# A minibinder against a Kribbella hydrolase

An isoleucine, set between a glutamate and an arginine on a target helix, offered a hydrophobic foothold in a heavily charged site. The target was an endonuclease/exonuclease/phosphatase family metal-dependent hydrolase from Kribbella, possibly a single domain of it, and the starting design was a 90-residue minibinder. All structures and binding effects were computed, and none was measured.

Target sequence: MLRIVAYNIQDGGHGRLEAIAAILRDLQPDAAAIVEANSRSNAEWLARELGYDIVFGHANTPFHLAWITRRPILSHHNHRHPVLSKTLLELDIDWDGQPLQLFATHLTPLLRPDREIRRLIEVEALLDVVRARPDRPRILVGDFNTTNPSAPVTRILDDGFVDCYDTVNPGQDGLTHPTDAPTWRLDFIFASRSLAPRLRSCQVHAGEELVPVSDHFPVSATFA

Starting binder: DDDVDADKFLKEMFSAYDKVDEKSDSLESILLRIIILLRALAFLLKSKNKSEANDKLKEMIIDVLKELIPEFFPLAVEEIKKRRRKDRRR

That isoleucine, target I117, initially met F14 on binder helix 1 and M60, I61 and V64 on helix 3. A script chose the mutations, and each candidate was built from and compared with the baseline, the best design up to that point.

## 1. F14M and D18E

Together, F14M and D18E on helix 1 were predicted to stabilize the complex. F14 had rested against target I117 and I121, whereas methionine lay along D114, I117 and R118. E18 kept the salt bridge to target R115 and added one to R118, although it approached the like-charged D114.

Elsewhere, binder L10 gained contact with target I121, K11 lost its packing against P82, and Y17 lost its hydrogen bond to D114. The longer acid and the flexible methionine may have suited the arginine-rich surface, but their effects were not separated. Both entered the baseline.

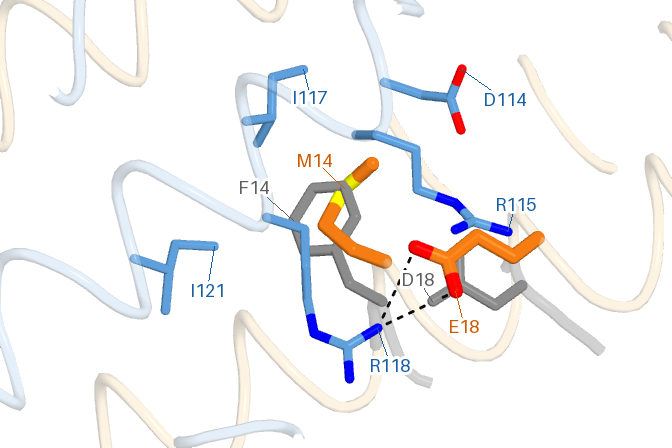
F14M and D18E beside target D114, R115, I117, R118 and I121, with old side chains gray, new ones orange and target residues blue. These views use one predicted model apiece and draw its polar contacts as dashes; the text follows the consensus of the predictions, so the two can differ.

## 2. E22N and K56R

The candidate with E22N and K56R was predicted to bind far worse. E22 on helix 1 had formed a salt bridge with target R115, and K56 on helix 3 had leaned against target L120 and A151. The mutant could not be placed reliably, so its contacts were unknown. The lost charge or a poor fit of arginine's broad tip could have been responsible. The baseline stayed.

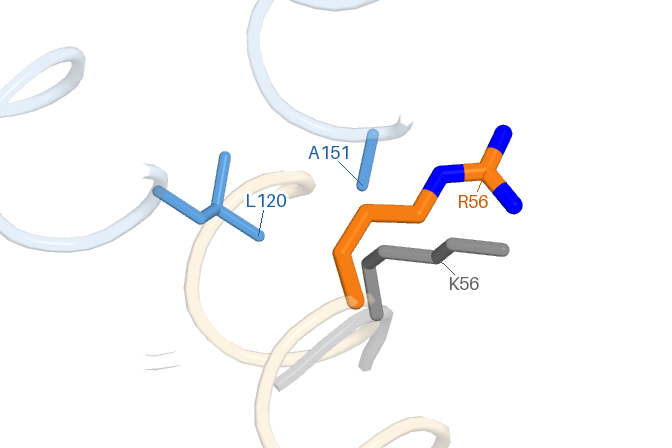
K56R overlaid on the earlier pose, with target L120 and A151.

## 3. E18D, M60A and V64Y

A large destabilization was predicted for E18D, M60A and V64Y, and none was kept. In the baseline, E18 paired with target R115 and R118, M60 covered E116, I117 and A151, and V64 touched P113. No dependable arrangement emerged for the candidate. Shortening the acid, removing most of the methionine and crowding the proline with a ring were all plausible costs.

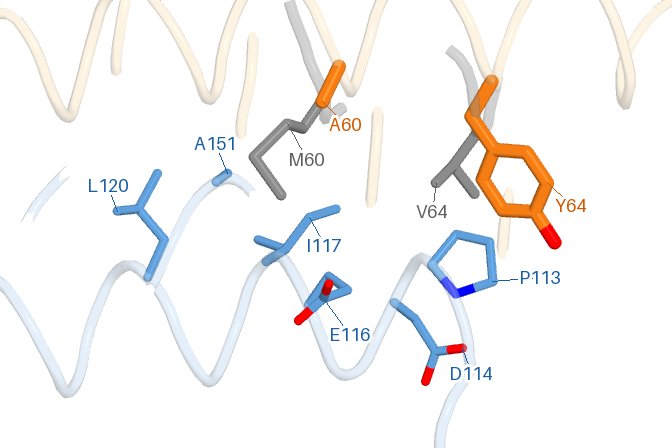
V64Y and M60A overlaid on the earlier pose, near target P113, E116, I117 and A151.

## 4. D3K, K8L and A53V

With D3K, K8L and A53V, the design was predicted to bind far better. D3, near the start of helix 1, had lacked a regular partner, but lysine formed salt bridges with target E124 and D128. K8 had only grazed target V83, while leucine settled against P82 and V83. On helix 3, valine retained alanine's contact with target E124 and also reached L120 and R155.

Complementary charge and broader nonpolar contact probably helped, though no single mutation could be credited. All three were carried forward.

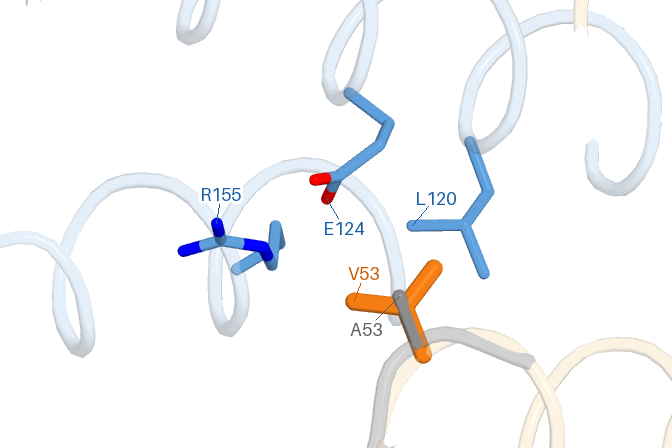
A53V with target L120, E124 and R155.

## 5. K11A, F43Y and K48G

K11A, F43Y and K48G were predicted to destabilize the complex severely and were dropped. K11 had lain against target V83 and R118, despite sharing the arginine's charge. Neither F43 on helix 2 nor K48 in a loop had consistently touched the target. The candidate's placement was uncertain, and the old contacts did not identify a cause. An effect on the binder's own fold was possible.

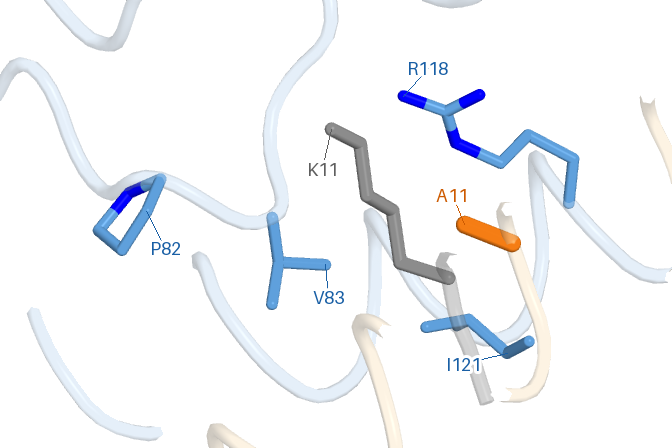
K11A with target P82, V83, R118 and I121.

## 6. S15W, Y17K and L57W

Much worse binding was predicted for S15W, Y17K and L57W. S15 had brushed target R118, Y17 had rested on D114, and L57 had fitted against L120 and I121. No trustworthy model of the new interface was obtained. Tryptophan may have been too bulky for the leucine's place, although either helix 1 mutation could also have contributed. The baseline was retained.

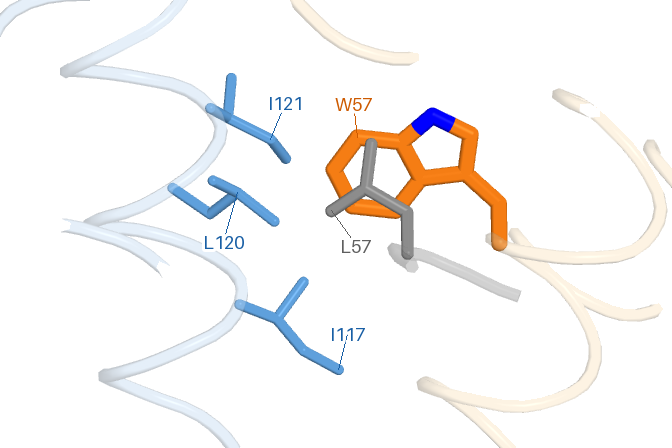
L57W with target I117, L120 and I121.

## 7. K3Y and M60N

The pair K3Y and M60N was predicted to bind far worse and was discarded. Tyrosine removed the charge that had paired with target E124 and D128. Asparagine put a short, polar group where methionine had spanned target E116, I117 and A151. Either loss might have explained the result, but the bound geometry was too uncertain to show new contacts.

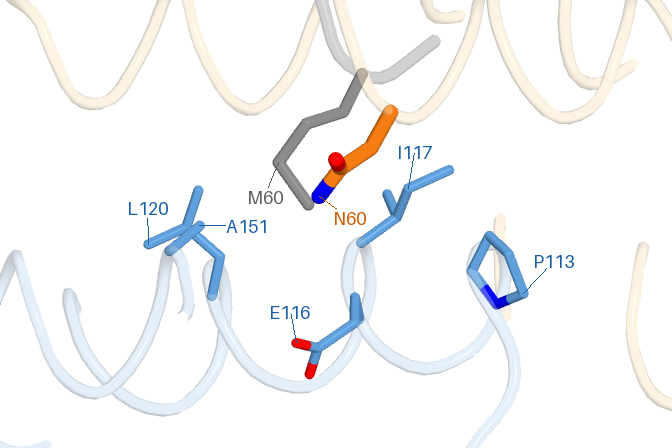
M60N with target P113, E116, I117, L120 and A151.

## 8. K11L and K56F

Combining K11L with K56F was predicted to destabilize the complex greatly. L11 preserved the contacts with target V83 and R118 while removing a like-charge pairing. F56 still touched target L120 but no longer A151, and binder M14 lost contact with target R118.

A rigid ring may have followed this surface less well than lysine's flexible chain, though these modest changes hardly explained so large an effect. Neither mutation was kept.

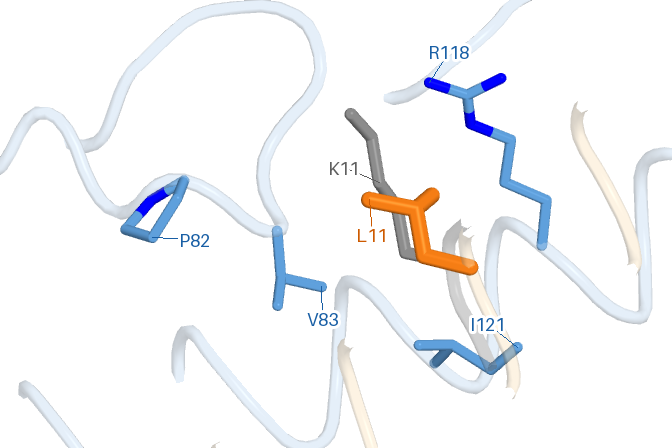
K11L with target P82, V83, R118 and I121.

## 9. K3E and V64A

For K3E and V64A, the prediction was far worse binding, and the baseline stood. Position 3 lost its salt bridges to target E124 and D128, and position 64 lost its hold on P113. Neither found another lasting partner. The acidic patch would be expected to repel glutamate, and alanine was probably too short to reach the proline in this orientation. Their shares of the loss were unresolved.

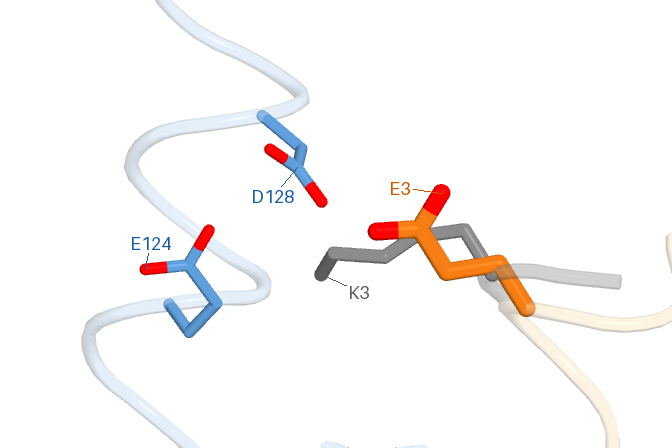
K3E with target E124 and D128.

## 10. L10H and K56E

L10H and K56E were predicted to destabilize the complex strongly. L10 had contacted target I121, and K56 had contacted L120 and A151, but the mutant could not be positioned with any certainty. Histidine may have been too polar beside the isoleucine, while glutamate shortened the nonpolar stretch of side chain 56 and reversed its charge. Both were left behind.

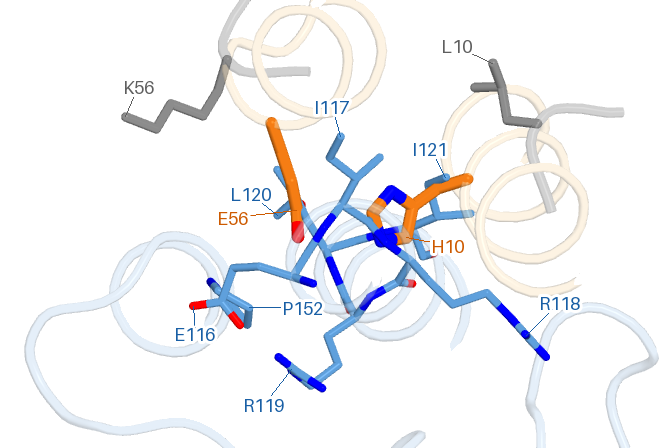
K56E and L10H overlaid on the earlier pose, with target E116 through I121 and P152.

## 11. A6I and K81P

The candidate carrying A6I and K81P was predicted to bind much worse and was set aside. Neither A6 on helix 1 nor K81 on helix 3 had a persistent target partner, and no reliable complex emerged, so contacts did not explain the result. Proline lacks the backbone hydrogen needed for helical hydrogen bonding and may have disturbed helix 3, though A6I could not be excluded.

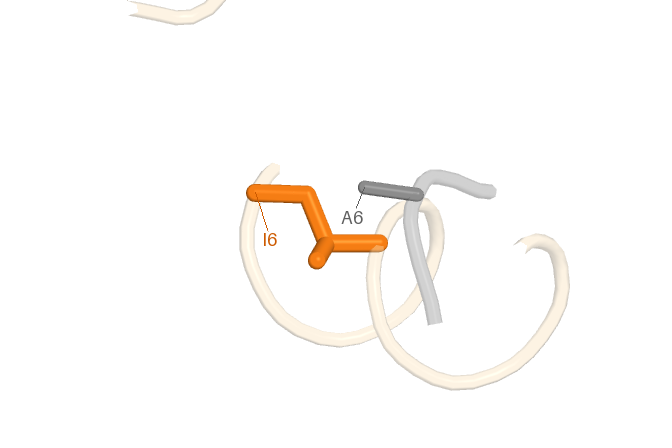
A6I overlaid on the earlier pose, with no target residue near enough to draw.

## 12. D7L and D63N

Better binding was predicted for D7L and D63N. D7 had sat close to another acid, target D128. Leucine removed that pairing and nestled against target I121, E124 and A125. Position 63 on helix 3 had no regular target contact before or after. The contacts pointed toward relieved repulsion and added packing at position 7, but D7L was not tested alone. Both mutations joined the baseline.

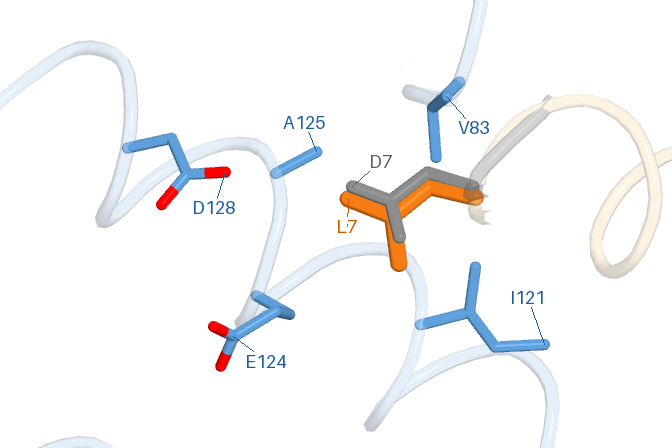
D7L with target V83, I121, E124, A125 and D128.

## 13. E67M, R84Y and R89T

E67M, R84Y and R89T left predicted binding about the same. M67 on helix 3 reached target P113, which glutamate had not, while positions 84 and 89 remained without steady partners. The added contact at the edge of the site apparently offered little in this combination, and the baseline did not change.

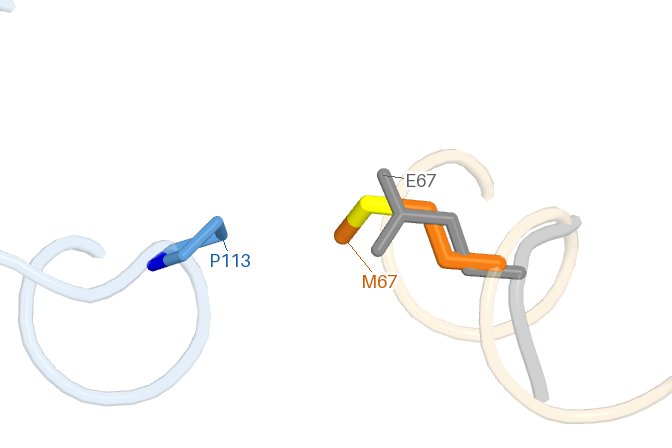
E67M with target P113.

## 14. S15N and R89T

No appreciable change in stability was predicted for S15N and R89T. Asparagine skimmed target R118 as serine had, and loop position 89 stayed out of the interface. Binder K11 gained a hydrogen bond to the backbone of target P82, perhaps worth little because water competes for such bonds. The candidate was not adopted.

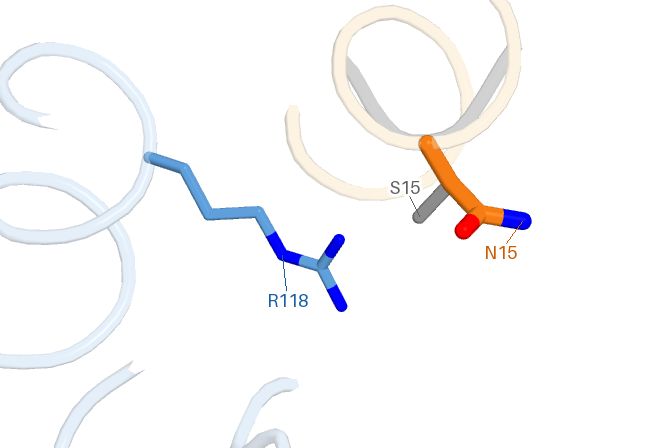
S15N with target R118.

## 15. K11A and R89T

With K11A and R89T, the design was predicted to bind about as well as the baseline, which was kept. Alanine still touched target V83 but gave up both the packing and the charge conflict with R118, changes that may have offset each other. T89 had no lasting target contact.

This tolerance suggested that K11A alone did not account for candidate 5, although the baseline had changed in between.

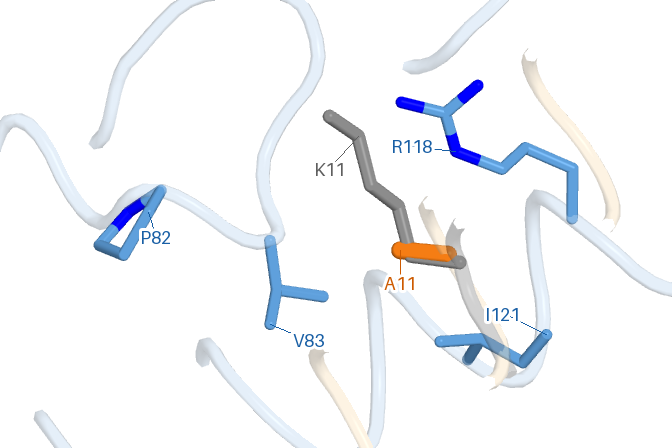
K11A with target P82, V83, R118 and I121.

## 16. K48G and R89T

The loop mutations K48G and R89T were predicted to be roughly neutral and were not carried forward. Neither position engaged the target before or after. With K11A and K48G each tolerated, F43Y became the likelier cause in candidate 5, though a combined effect or the older baseline could also have mattered.

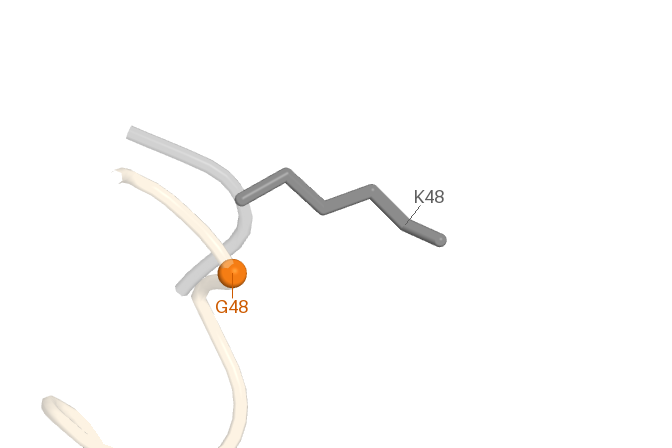
K48G, with no target residue close enough to show.

## 17. D5R, R84Y and R89T

Predicted stability was essentially unchanged by D5R, R84Y and R89T. None of the old or new side chains held a target contact, which probably explained why even a charge reversal on helix 1 was tolerated. The baseline remained in place.

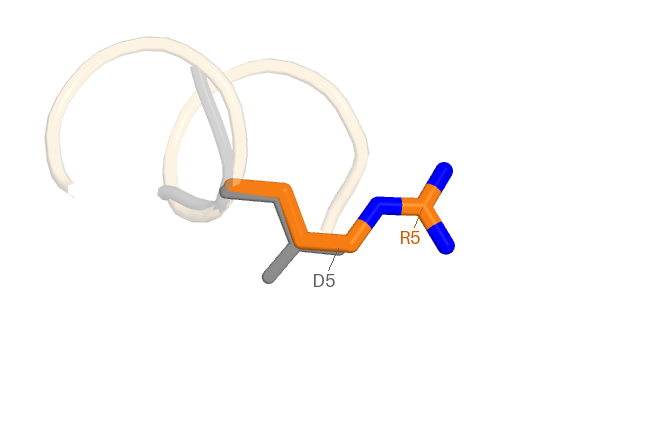
D5R, with no target residue within drawing range.

## 18. L7F, E18K and V64A

L7F, E18K and V64A were predicted to destabilize the complex sharply, and the binder shifted on the target. Position 7 exchanged target I121, E124 and A125 for L120. Position 18 left its salt bridges with R115 and R118 and met P82, while A64 touched D114 as well as P113.

Binder K3 lost its packing against target E124 and D128 and its bridge to D128. New bridges, from binder D25 to target R112 and binder R33 to target D114, did not compensate, and R33 also approached the like-charged R115. Repulsion between K18 and the arginines, or crowding by F7, may have driven the shift. The mutations were not kept.

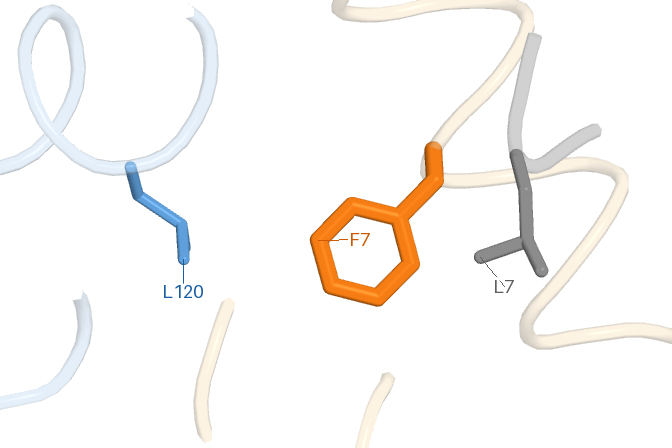
L7F near target L120, with the old binder overlaid on the new pose.

## What the predictions favored

Candidate 12 was the best overall and was predicted to bind far better than the starting design. It carried D3K, D7L, K8L, F14M, D18E, A53V and D63N.

Final binder: DDKVDALLFLKEMMSAYEKVDEKSDSLESILLRIIILLRALAFLLKSKNKSEVNDKLKEMIINVLKELIPEFFPLAVEEIKKRRRKDRRR

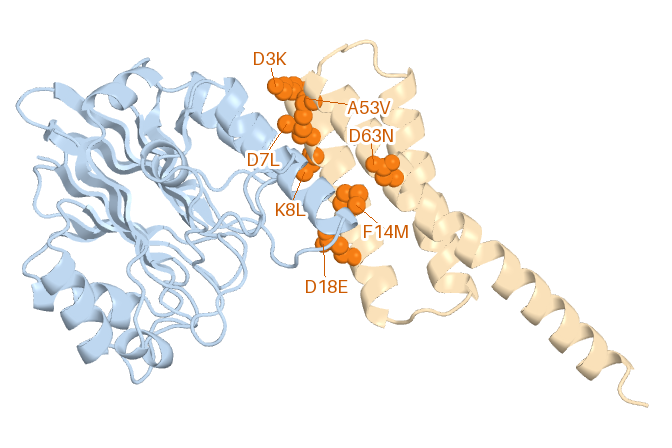
The final complex, with the target pale blue, the binder pale orange and side chains that differ from the start as orange spheres.

The predictions favored medium-sized, mostly aliphatic side chains over target I117, L120 and I121, supplied by binder L7, L10 and M14 on helix 1 and V53, L57, M60 and I61 on helix 3. At the margins, binder L8 covered target P82 and V83, V64 met P113, and the flexible K56 spanned L120 and A151.

Around that center, they favored matched charges: a positive residue at binder position 3 for target E124 and D128, and glutamates at 18 and 22 for R115, with E18 also reaching R118. Binder positions 5, 48, 84 and 89 tolerated the substitutions tried on the final baseline.

Because mutations came in groups, the cautions remained inferences. The predictions argued against removing or reversing those matched charges, placing aromatic bulk at 7, 56, 57 or 64, making 10, 60 or 64 smaller or more polar, and putting proline within a helix.